# Mutating an antibody Fv against a BolA family regulator

The target was a BolA family transcriptional regulator from a Pelagibacteraceae bacterium.

Target sequence: MNLDNIKILLQDISQFEILEIIDNSAKHKGHTGVENSSTMLTHVELRILNKNNLNKIDIHRTIHKKLDSVFKFGLHSLEIKISNR

Starting Fv, numbered sequentially along each chain: VH: QVQLTESGPGLVAPSQSLSITCTVSGFSLTDYLMHWVRQPPGKGLEWLVVIFPDGDTLYNSALKSRLSISKDNSKSQVFLKMNSLQTDDTAMYYCARGISMDYWGQGTTLTVSS VL: DIELTQSPATLSVTPGDSVSLSCRASQSVGFMLHWYQQKSHESPRLLIKYMSTLDSGIPSRFSGSGSGTDFTLSINSVETEDFGMYFCQQRTLKSSTFGGGTKLEIK

Folding the sequences together gives this model.
């Protein structure tokens, strides 16, 4: 599972704008020279522009409904940051 | 109730252009992306193009020079145009809704023949 | 472009048999793989979305599994209404493609 999968799942959103999709999976990896056999997308941050003044709860519900499948494939954390400008 | 209905000319001569329409009901074209997919007689499915809620488009690269998609959100209609038709463009043409194509129209047959 | 190869091309079975249909991608598509059924003279019908999620109203005898490049549609105890064509479909940011199909027919 990768960031492109997230982008595809969100492609039919028109009610608000996806500003940025951030992979935070490596945020706690500080090991220089450590080789892993695999790296999974586990932590994603979404930055949202609420251009239509929607209820924030409805934005969260929409995103979670569209991304329901990614939690089955190893996503541990989804952080949603909503701005109005 | 979600419905998709394709309509088109049926029979077209080679070198002419196709224009077909998908009319939808039960949902808004501002909420769903829409695909065109074709199926030649006795053959498999070929994806042609998608139009997104915001109007952006993505075309099958092999056919991009001949395809054009548009929509009218207020009329709930999606339009496919294809230029320079040849006999191997003979197929059933379907419209389908959504990333996972959860609803399909019943299709419209195009025959390209002199 | 990503190619999807479905096998076998034809699968002949008796009702009550359990079967598996294969779809292989030339590159990883993650879980962005869907399965469709098409009966004679009908439009395709979504069976399974996102590799393993049954669409609403699809019987539980259908299931999907796989990883990245290798995908399987399983039908547990085939019923007479299940005969027809089965297509896999992938989606990337740039394109979508269908597999060539597997025909499920009565033995």
């Amino acid at each position: 599972m990768n960031l492109d999968n997230i982008k595809i799942l969100l492609q039919d959103i028109s009610q608000f704008e996806i500003l940025e999709i951030i992979d935070n999976s490596a945020k706690h990896k500080g090991h220089t020279g450590v080789e892993n056999s695999s790296t999974m997308l586990t932590h994603v941050e979404l930055r949202i522009l609420n251009k239509n003044n929607l209820n924030k709860i409805d934005i969260h519900r929409t995103i979670h409904k569209k991304l329901d499948s990614v939690f089955k494939f190893g996503l541990h954390s989804l952080e949603i940051k909503i701005s109005n400008r | 109730q979600v419905q998709l209905t394709e309509s088109g000319p049926g029979l077209v001569a080679p070198s002419q252009s196709l224009s077909i329409t998908c009319t939808v009901s039960g949902f808004s074209l501002t909420d769903y992306l829409m695909h065109w997919v074709r199926q030649p007689p006795g053959k498999g499915l070929e994806w042609l193009v998608v139009i997104f809620p915001d109007g952006d488009t993505l075309y099958n690269s092999a056919l991009k020079s001949r395809l054009s998609i548009s929509k009218d959100n207020s009329k709930s209609q999606v339009f496919l145009k294809m230029n320079s038709l040849q006999t191997d463009d003979t197929a059933m043409y379907y419209c389908a809704r959504g990333i996972s194509m959860d609803y399909w129209g019943q299709g419209t047959t195009l025959t390209v023949s002199s | 472009d990503i190619e999807l190869t479905q096998s076998p091309a034809t699968l002949s079975v008796t009702p009550g048999d359990s079967v598996s249909l294969s779809c292989r991608a030339s590159q990883s598509v993650g879980f962005m793989l869907h399965w469709y059924q098409q009966k004679s003279h009908e439009s395709p019908r979504l069976l399974i979305k996102y590799m393993s999620t049954l669409d609403s109203g699809i019987p539980s005898r259908f299931s999907g599994s796989g990883s990245g490049t290798d995908f399987t549609l399983s039908i547990n105890s085939v019923e007479t209404e299940d005969f027809g064509m089965y297509f896999c479909q992938q989606r990337t940011l740039k394109s979508s493609t269908f597999g060539g199909g597997t025909k499920l027919e009565i033995k």

All structures and binding effects here were computed rather than measured, and they may be mistaken.

## Heavy-chain I99V/S100A

Heavy-chain Ile99, in CDR-H3, lay against the target's Ile8 and Leu9, while its neighbour Ser100 made no lasting contact. I99V/S100A was worth a look because it impaired predicted binding, and the starting design remained the parent sequence. The candidate could not be placed reliably. Valine may have reached the hydrophobic helix face less well, but the mutations were not separated.

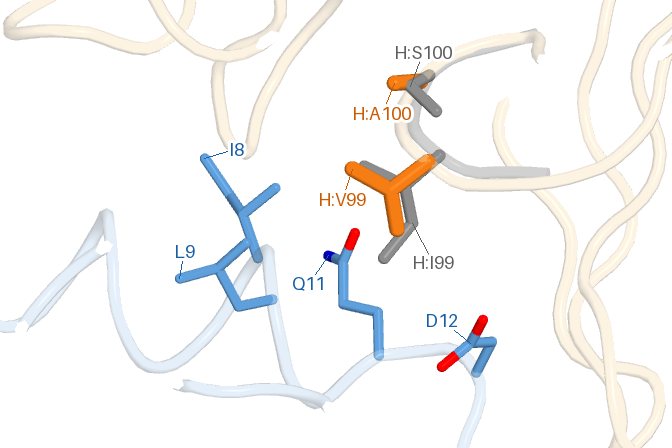
Heavy-chain I99V/S100A, with old side chains gray, new ones orange, and target Ile8, Leu9, Gln11 and Asp12 blue. Here and below, any dashes link polar atoms that lie close in one sampled model; the text counts only contacts that most of the models share.

## Heavy-chain L33Y/P53A

Heavy-chain Leu33, in CDR-H1, grazed target Gln11 and Asp12, and Pro53 of CDR-H2 rested on that aspartate. With L33Y/P53A, predicted binding went down relative to the parent sequence. No dependable pose emerged, so crowding by tyrosine and loss of proline's rigidity were only possibilities.

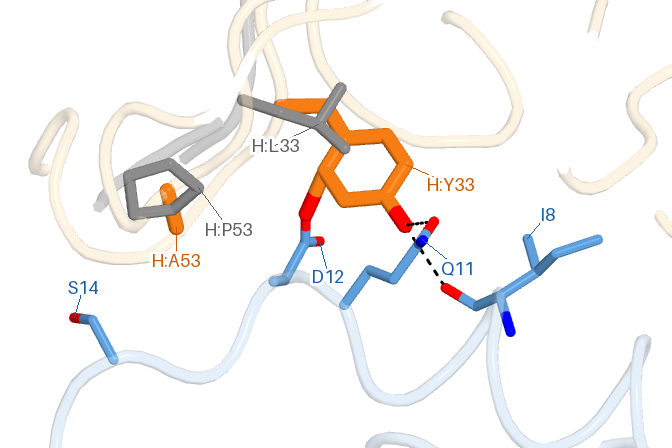
Heavy-chain L33Y/P53A beside target Ile8, Gln11, Asp12 and Ser14.

## Light-chain F31Y

Light-chain Phe31, in CDR-L1, sat in a largely hydrophobic patch formed by target Met1, Asn5, Leu9, Val70 and Phe73. F31Y seemed to diminish predicted affinity sharply. Burying a hydroxyl is costly unless it finds a partner, which might have been the trouble, although the geometry was too uncertain to tell.

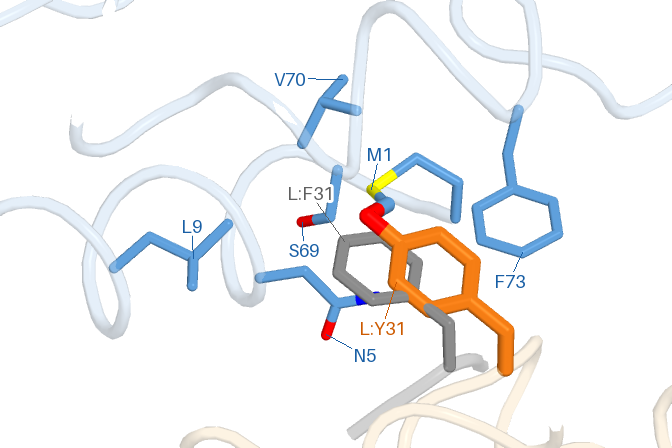
Light-chain F31Y among target Met1, Asn5, Leu9, Ser69, Val70 and Phe73.

## Light-chain L93N

Light-chain Leu93, in CDR-L3, lay along target Asp4, Lys7 and Ile8. L93N was notable for impairing modelled binding. Its new contacts could not be established, but asparagine is close to leucine in size and much more polar, so it probably covered this stretch of helix less favorably.

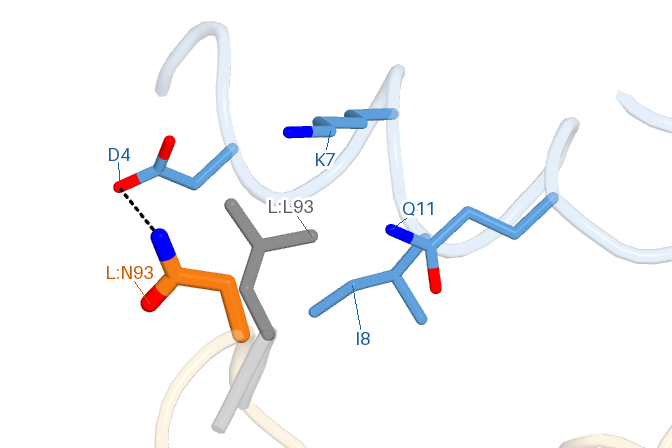
Light-chain L93N near target Asp4, Lys7, Ile8 and Gln11.

## Light-chain G30E/F31M/R91Y

Light-chain Gly30 brushed target Asn5, Phe31 filled the hydrophobic patch, and Arg91 of CDR-L3 leaned on target Ile8 while hydrogen-bonding to Gln11. With G30E/F31M/R91Y, computed binding fell far below that of the parent sequence. The complex was poorly defined. Removing both the phenyl ring and the arginine plausibly contributed, though no single mutation could be blamed.

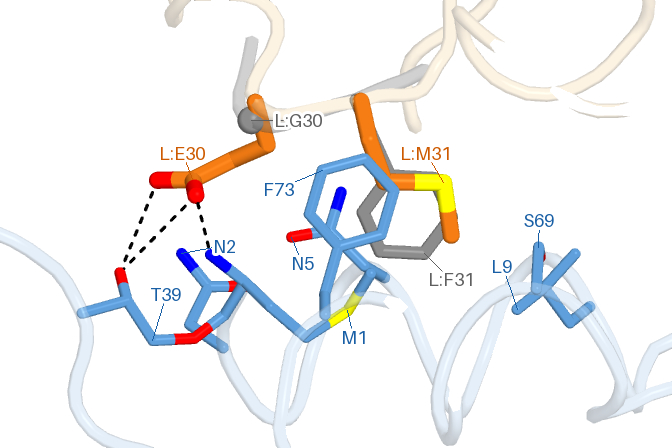
Light-chain G30E/F31M with target residues including Met1, Asn5, Leu9 and Phe73.

## Heavy-chain M34V/I99V

Heavy-chain Met34, in CDR-H1, had no persistent contact, whereas Ile99 touched target Ile8 and Leu9. M34V/I99V appeared to lower predicted affinity. There was no trustworthy structure to inspect. A second loss involving I99V cast suspicion on the shorter side chain, without isolating it.

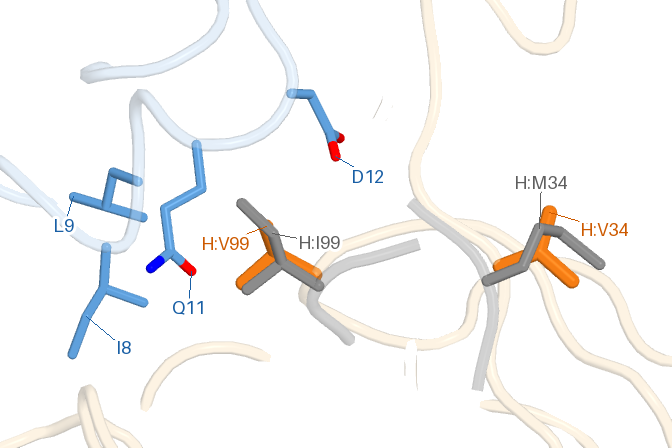
Heavy-chain M34V/I99V with target Ile8, Leu9, Gln11 and Asp12.

## Light-chain V29Q

Light-chain Val29, in CDR-L1, only skimmed target Asn5. V29Q merited attention because it improved predicted binding, and this candidate became the parent sequence.

The new glutamine made a backbone hydrogen bond to target Asn5. Elsewhere, heavy-chain Leu33 settled onto target Gln11 and Asp12, and light-chain Phe31 gained target Ser69. This suggested a subtle reseating of the Fv more than any direct work by the glutamine side chain.

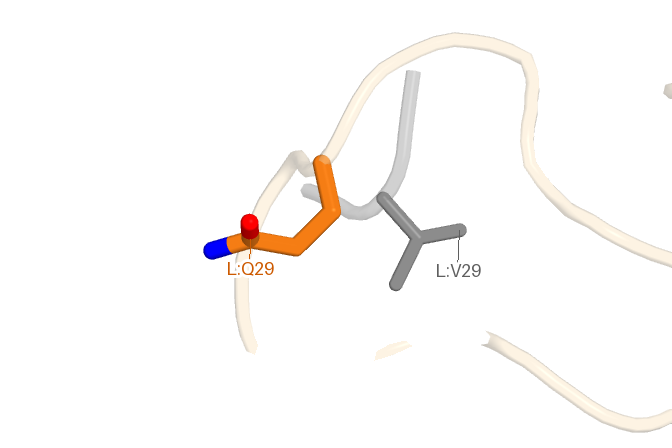
Light-chain V29Q, with no target residue near enough to be drawn.

## Light-chain F31Y on the V29Q background

Light-chain Phe31 now touched target Ser69 as well as Met1, Asn5, Leu9, Val70 and Phe73. With F31Y, predicted binding dropped steeply against the new parent sequence. Again the pose was unresolved, and V29Q had apparently done little to accommodate the hydroxyl.

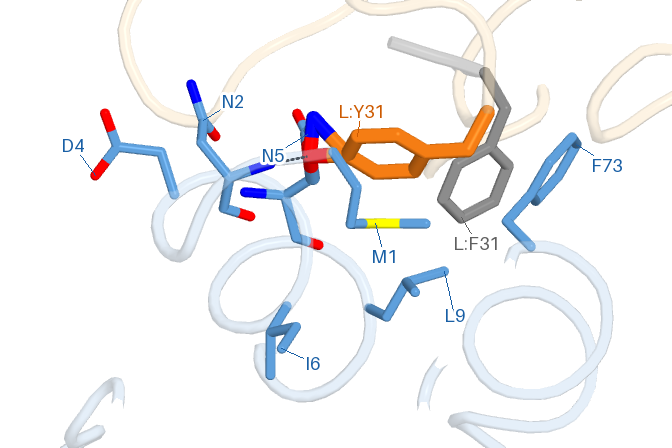
Light-chain F31Y with target residues including Met1, Asn5, Leu9 and Phe73.

## Light-chain F31L/R91Y/T92N

Light-chain Phe31 occupied its patch, Arg91 engaged target Ile8 and Gln11, and Thr92 of CDR-L3 just reached target Ile8. F31L/R91Y/T92N seemed to weaken modelled affinity greatly. No convincing arrangement was found. As in the earlier triple mutant, replacing Phe31 and Arg91 together may have stripped away too much of the light chain's contact.

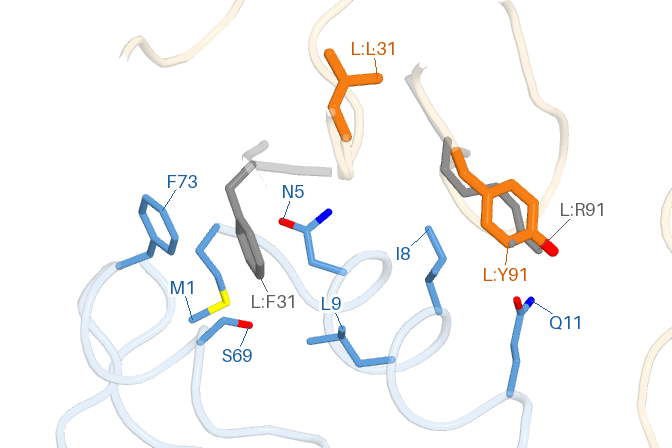
Light-chain F31L/R91Y laid onto the earlier design's pose, near target Ile8, Leu9, Gln11 and Phe73.

## Heavy-chain T30L/L33G with light-chain G30S

In CDR-H1, heavy-chain Thr30 made a backbone hydrogen bond to target Ser14, and Leu33 rested on target Gln11 and Asp12. Light-chain Gly30 scarcely met target Asn5. With T30L/L33G and G30S, predicted binding rose far above that of the parent sequence, and all three mutations were carried forward.

Heavy-chain Leu30 kept the bond to target Ser14, while Gly33 made a backbone hydrogen bond to target Asp12, which heavy-chain Ile99 now also touched. Heavy-chain Asp31 gained a hydrogen bond to target Gln15 and a backbone one to Lys66. Light-chain Ser30 bonded to the backbone of target Met1 and made a backbone bond to Asn5, as light-chain Gln29 lost its own. Removing the bulk of Leu33 probably let CDR-H1 approach the target's loop, but the credit belonged to the whole set.

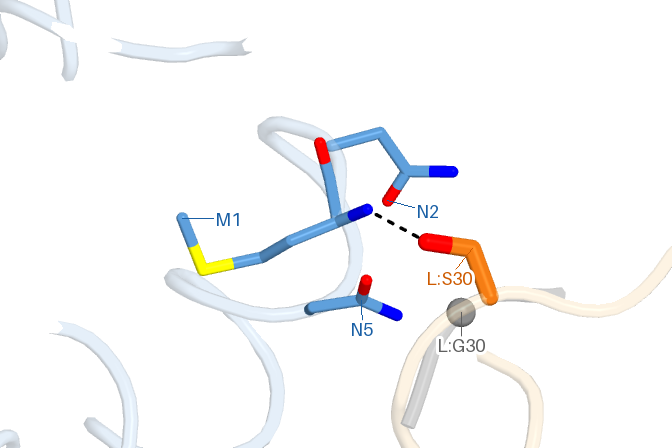
Light-chain G30S beside target Met1, Asn2 and Asn5.

## Light-chain F31T

Light-chain Phe31 still bridged target Met1, Asn5 and Leu9 on one side and Ser69, Val70 and Phe73 on the other. F31T was instructive because it severely impaired computed binding. Threonine hydrogen-bonded to target Asn5 but retained packing only against Phe73, and light-chain Ser30 lost its bond to target Met1. A small polar side chain apparently could not replace the ring's broad coverage.

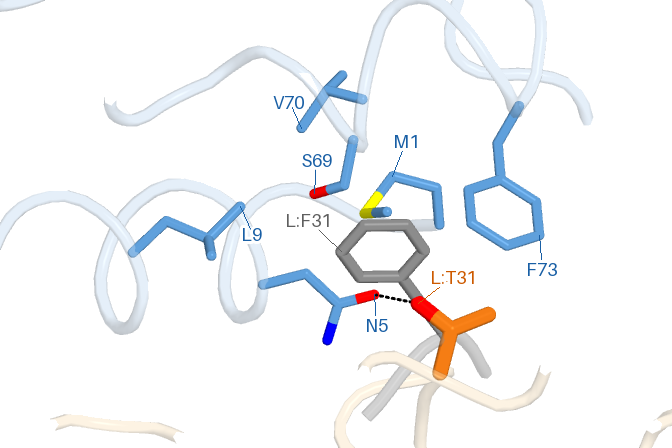
Light-chain F31T among target Met1, Asn5, Leu9, Ser69, Val70 and Phe73.

## Light-chain F31R/L93S

Light-chain Phe31 covered the hydrophobic patch, and Leu93 lay against target Asp4, Lys7 and Ile8. With F31R/L93S, predicted binding was far down on the parent sequence. The model left the contacts uncertain. Putting a charge on a nonpolar surface while shrinking the leucine to serine probably sacrificed packing at both sites.

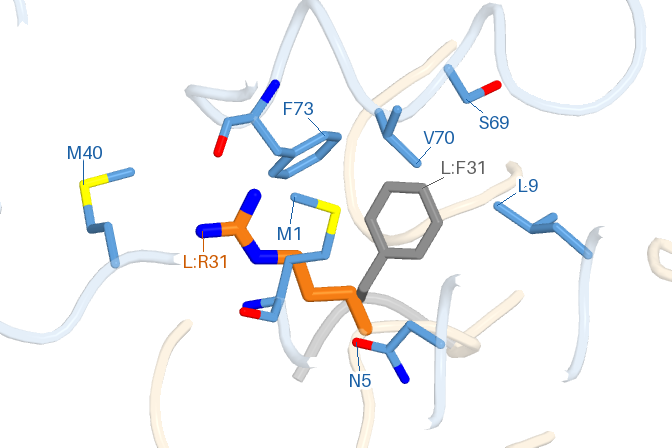
Light-chain F31R laid onto the earlier design's pose, near target Met1, Leu9, Val70 and Phe73.

## Heavy-chain I99V with light-chain M32Q

Heavy-chain Ile99 contacted target Ile8, Leu9 and Asp12, and light-chain Met32, in CDR-L1, contacted target Asn5, Ile8 and Leu9. Together, I99V and M32Q seemed to diminish predicted affinity. Valine no longer reached target Asp12, glutamine held only Ile8, and light-chain Ser30 let go of target Met1. Thinner packing over the helix was the likely cause, and either mutation could have contributed.

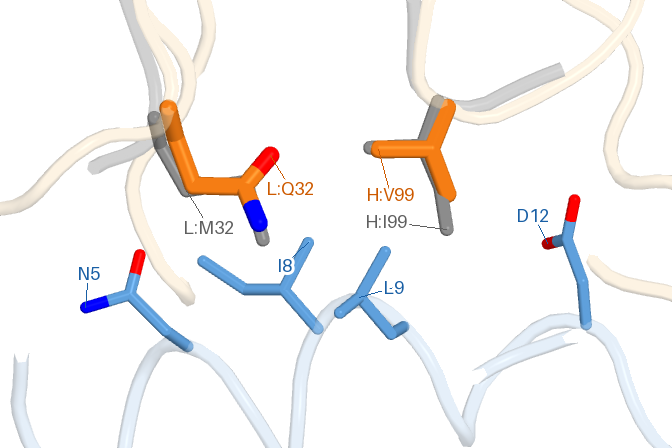
Heavy-chain I99V and light-chain M32Q against target Asn5, Ile8, Leu9 and Asp12.

## Heavy-chain M34V/D54T

Heavy-chain Met34 had no stable contact, and Asp54, in CDR-H2, lightly touched target Ser14. M34V/D54T was worth a look because it improved modelled binding, and the pair entered the parent sequence. Thr54 packed against target Ser14, while heavy-chain Val34 stayed out of steady contact. A neutral, branched side chain may have fitted this loop better than a carboxylate, though an indirect effect of the valine could not be excluded.

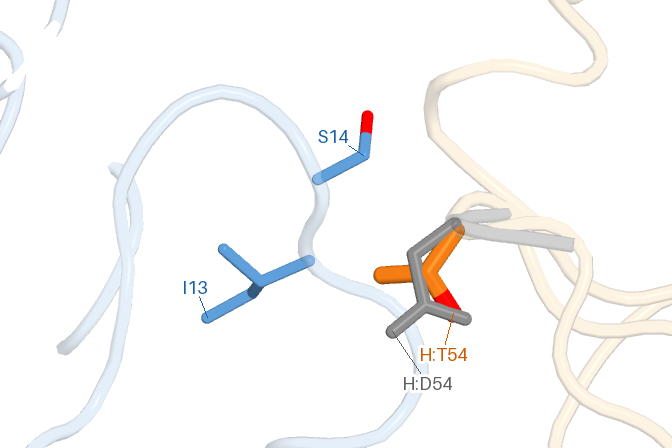
Heavy-chain D54T beside target Ile13 and Ser14.

## Heavy-chain F52L/P53Q with light-chain T92L

Heavy-chain Phe52 lay on target Gln11, and Pro53 on target Asp12 and Ser14. Light-chain Thr92 grazed target Ile8. With F52L/P53Q and T92L, predicted binding fell far below that of the parent sequence.

Both leucines kept their predecessors' contacts. Heavy-chain Gln53 still touched target Asp12 and hydrogen-bonded to the backbone of Gln11, Asp12 and Ile13. However, heavy-chain Asp31 lost target Lys66, heavy-chain Thr54 lost target Ser14, and light-chain Leu93 lost target Ile8. The new bonds seemingly did not repay the wider disturbance, perhaps because proline had held CDR-H2 in shape.

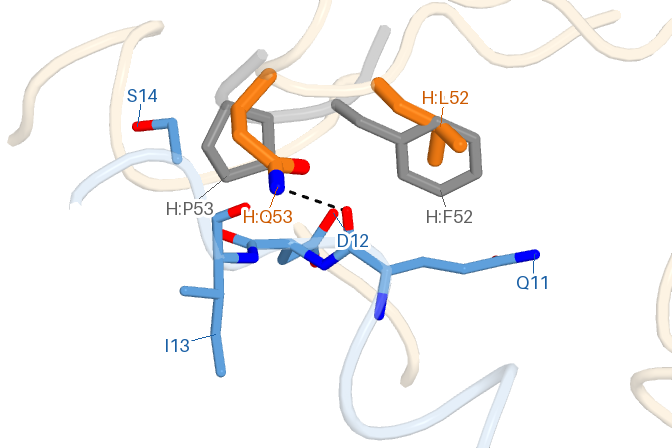
Heavy-chain F52L/P53Q along target Gln11, Asp12, Ile13 and Ser14.

## Heavy-chain S100A/M101L with light-chain F31Y

Heavy-chain Ser100 and Met101, in CDR-H3, made no consistent contact, while light-chain Phe31 occupied its usual patch. S100A/M101L with F31Y seemed to leave predicted affinity about intact, and the parent sequence was retained.

The heavy-chain positions remained uninvolved. Tyrosine packed against target Met1, Asn5, Leu9 and Phe73, gave up Val70, and hydrogen-bonded to Ser69. That polar partner might explain why it was tolerated here after two large losses, but whether the accumulated mutations or the accompanying ones allowed this was unclear.

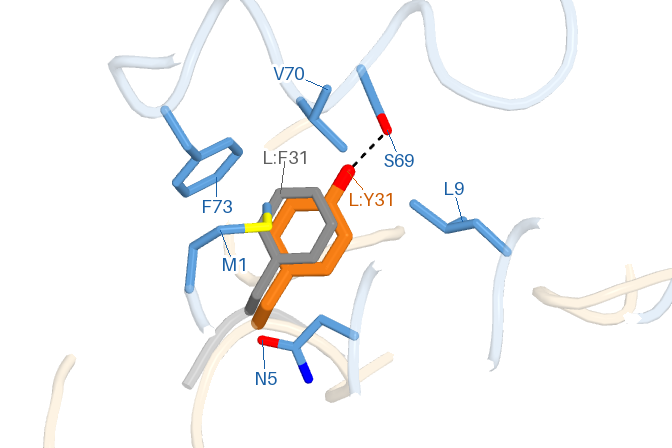
Light-chain F31Y among target Met1, Asn5, Leu9, Ser69, Val70 and Phe73.

## Heavy-chain I99Q with light-chain F31L/R91H

Heavy-chain Ile99 covered target Ile8, Leu9 and Asp12. Light-chain Phe31 spanned the patch, and Arg91 held target Ile8 and Gln11. I99Q with F31L/R91H was of interest because it greatly impaired computed binding.

Glutamine touched target Ile8 and hydrogen-bonded to its backbone and to Gln11, but lost Leu9 and Asp12. Leucine reached only target Met1, Asn5 and Phe73, and histidine hardly met Ile8. Added hydrogen bonds again appeared unable to offset lost packing.

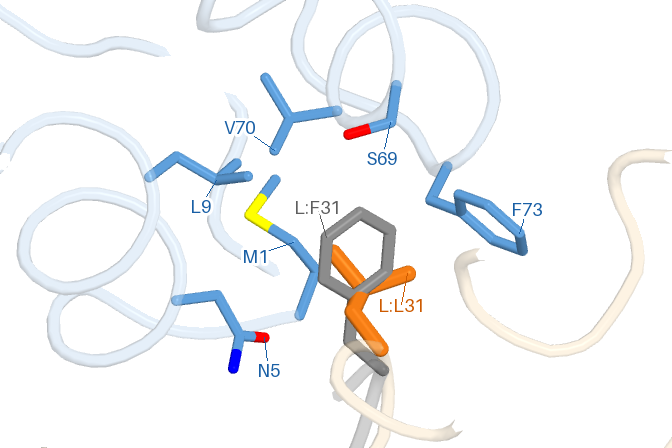
Light-chain F31L among target Met1, Asn5, Leu9, Ser69, Val70 and Phe73.

## Heavy-chain L30Y with light-chain L93Y

Heavy-chain Leu30 made a backbone hydrogen bond to target Ser14, and light-chain Leu93 lay on target Asp4, Lys7 and Ile8. With L30Y and L93Y, predicted binding dropped sharply against the parent sequence. Heavy-chain Tyr30 kept its bond. Light-chain Tyr93 retained target Lys7 and Ile8 but traded Asp4 for packing and a backbone hydrogen bond at Gln11. These modest changes did not explain so large a loss.

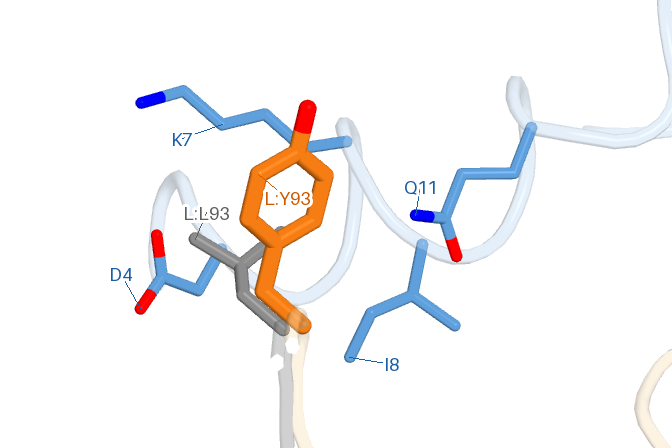
Light-chain L93Y near target Asp4, Lys7, Ile8 and Gln11.

## The final design

The best design carried heavy-chain T30L/L33G/M34V/D54T and light-chain V29Q/G30S. Its predicted binding was far better than that of the starting Fv, and its interface was modelled with confidence.

Final sequence: VH: QVQLTESGPGLVAPSQSLSITCTVSGFSLLDYGVHWVRQPPGKGLEWLVVIFPTGDTLYNSALKSRLSISKDNSKSQVFLKMNSLQTDDTAMYYCARGISMDYWGQGTTLTVSS VL: DIELTQSPATLSVTPGDSVSLSCRASQSQSFMLHWYQQKSHESPRLLIKYMSTLDSGIPSRFSGSGSGTDFTLSINSVETEDFGMYFCQQRTLKSSTFGGGTKLEIK

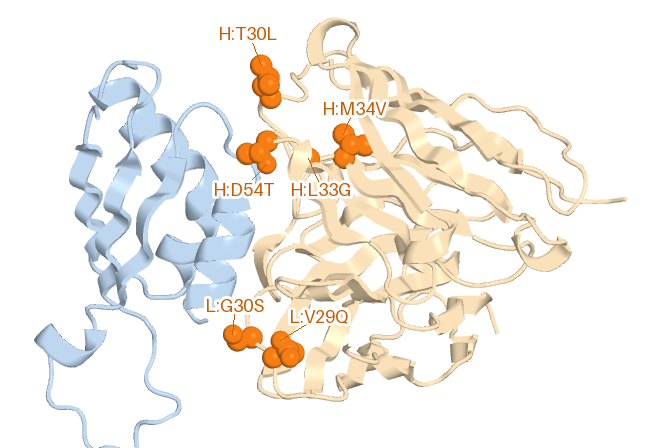
The whole final complex, with the target pale blue, the binder pale orange and side chains that differ from the start as orange spheres.

## What this target wants from a binder

The predictions favored hydrophobic coverage of the target's helical face around Ile8 and Leu9, extending across to Val70 and Phe73. Light-chain position 31 did best with an aromatic ring, with phenylalanine the dependable choice and tyrosine tolerated in only one setting. Heavy-chain Ile99 and light-chain Met32 and Leu93 supplied the surrounding nonpolar packing, and light-chain Arg91 combined contact on target Ile8 with a hydrogen bond to Gln11. Light-chain Tyr50, on target Leu9 and Ser69, and light-chain Met51, on target Phe73, were never varied.

Along the target's loop from Asp12 to Gln15, the models favored a close approach with backbone hydrogen bonds. The preferred heavy-chain combination had Leu30, Asp31 and a glycine at position 33, with Phe52, Pro53 and a small neutral Thr54 packing alongside.

The predicted gains came from adjusting residues around an unchanged hydrophobic centre. The predictions argued against small, polar or charged replacements in that centre, even when they added hydrogen bonds. On the weaker evidence of combined mutations, they also discouraged replacing light-chain Arg91 or heavy-chain Phe52 and Pro53, and placing tyrosine at heavy-chain positions 30 and 33 or light-chain position 93.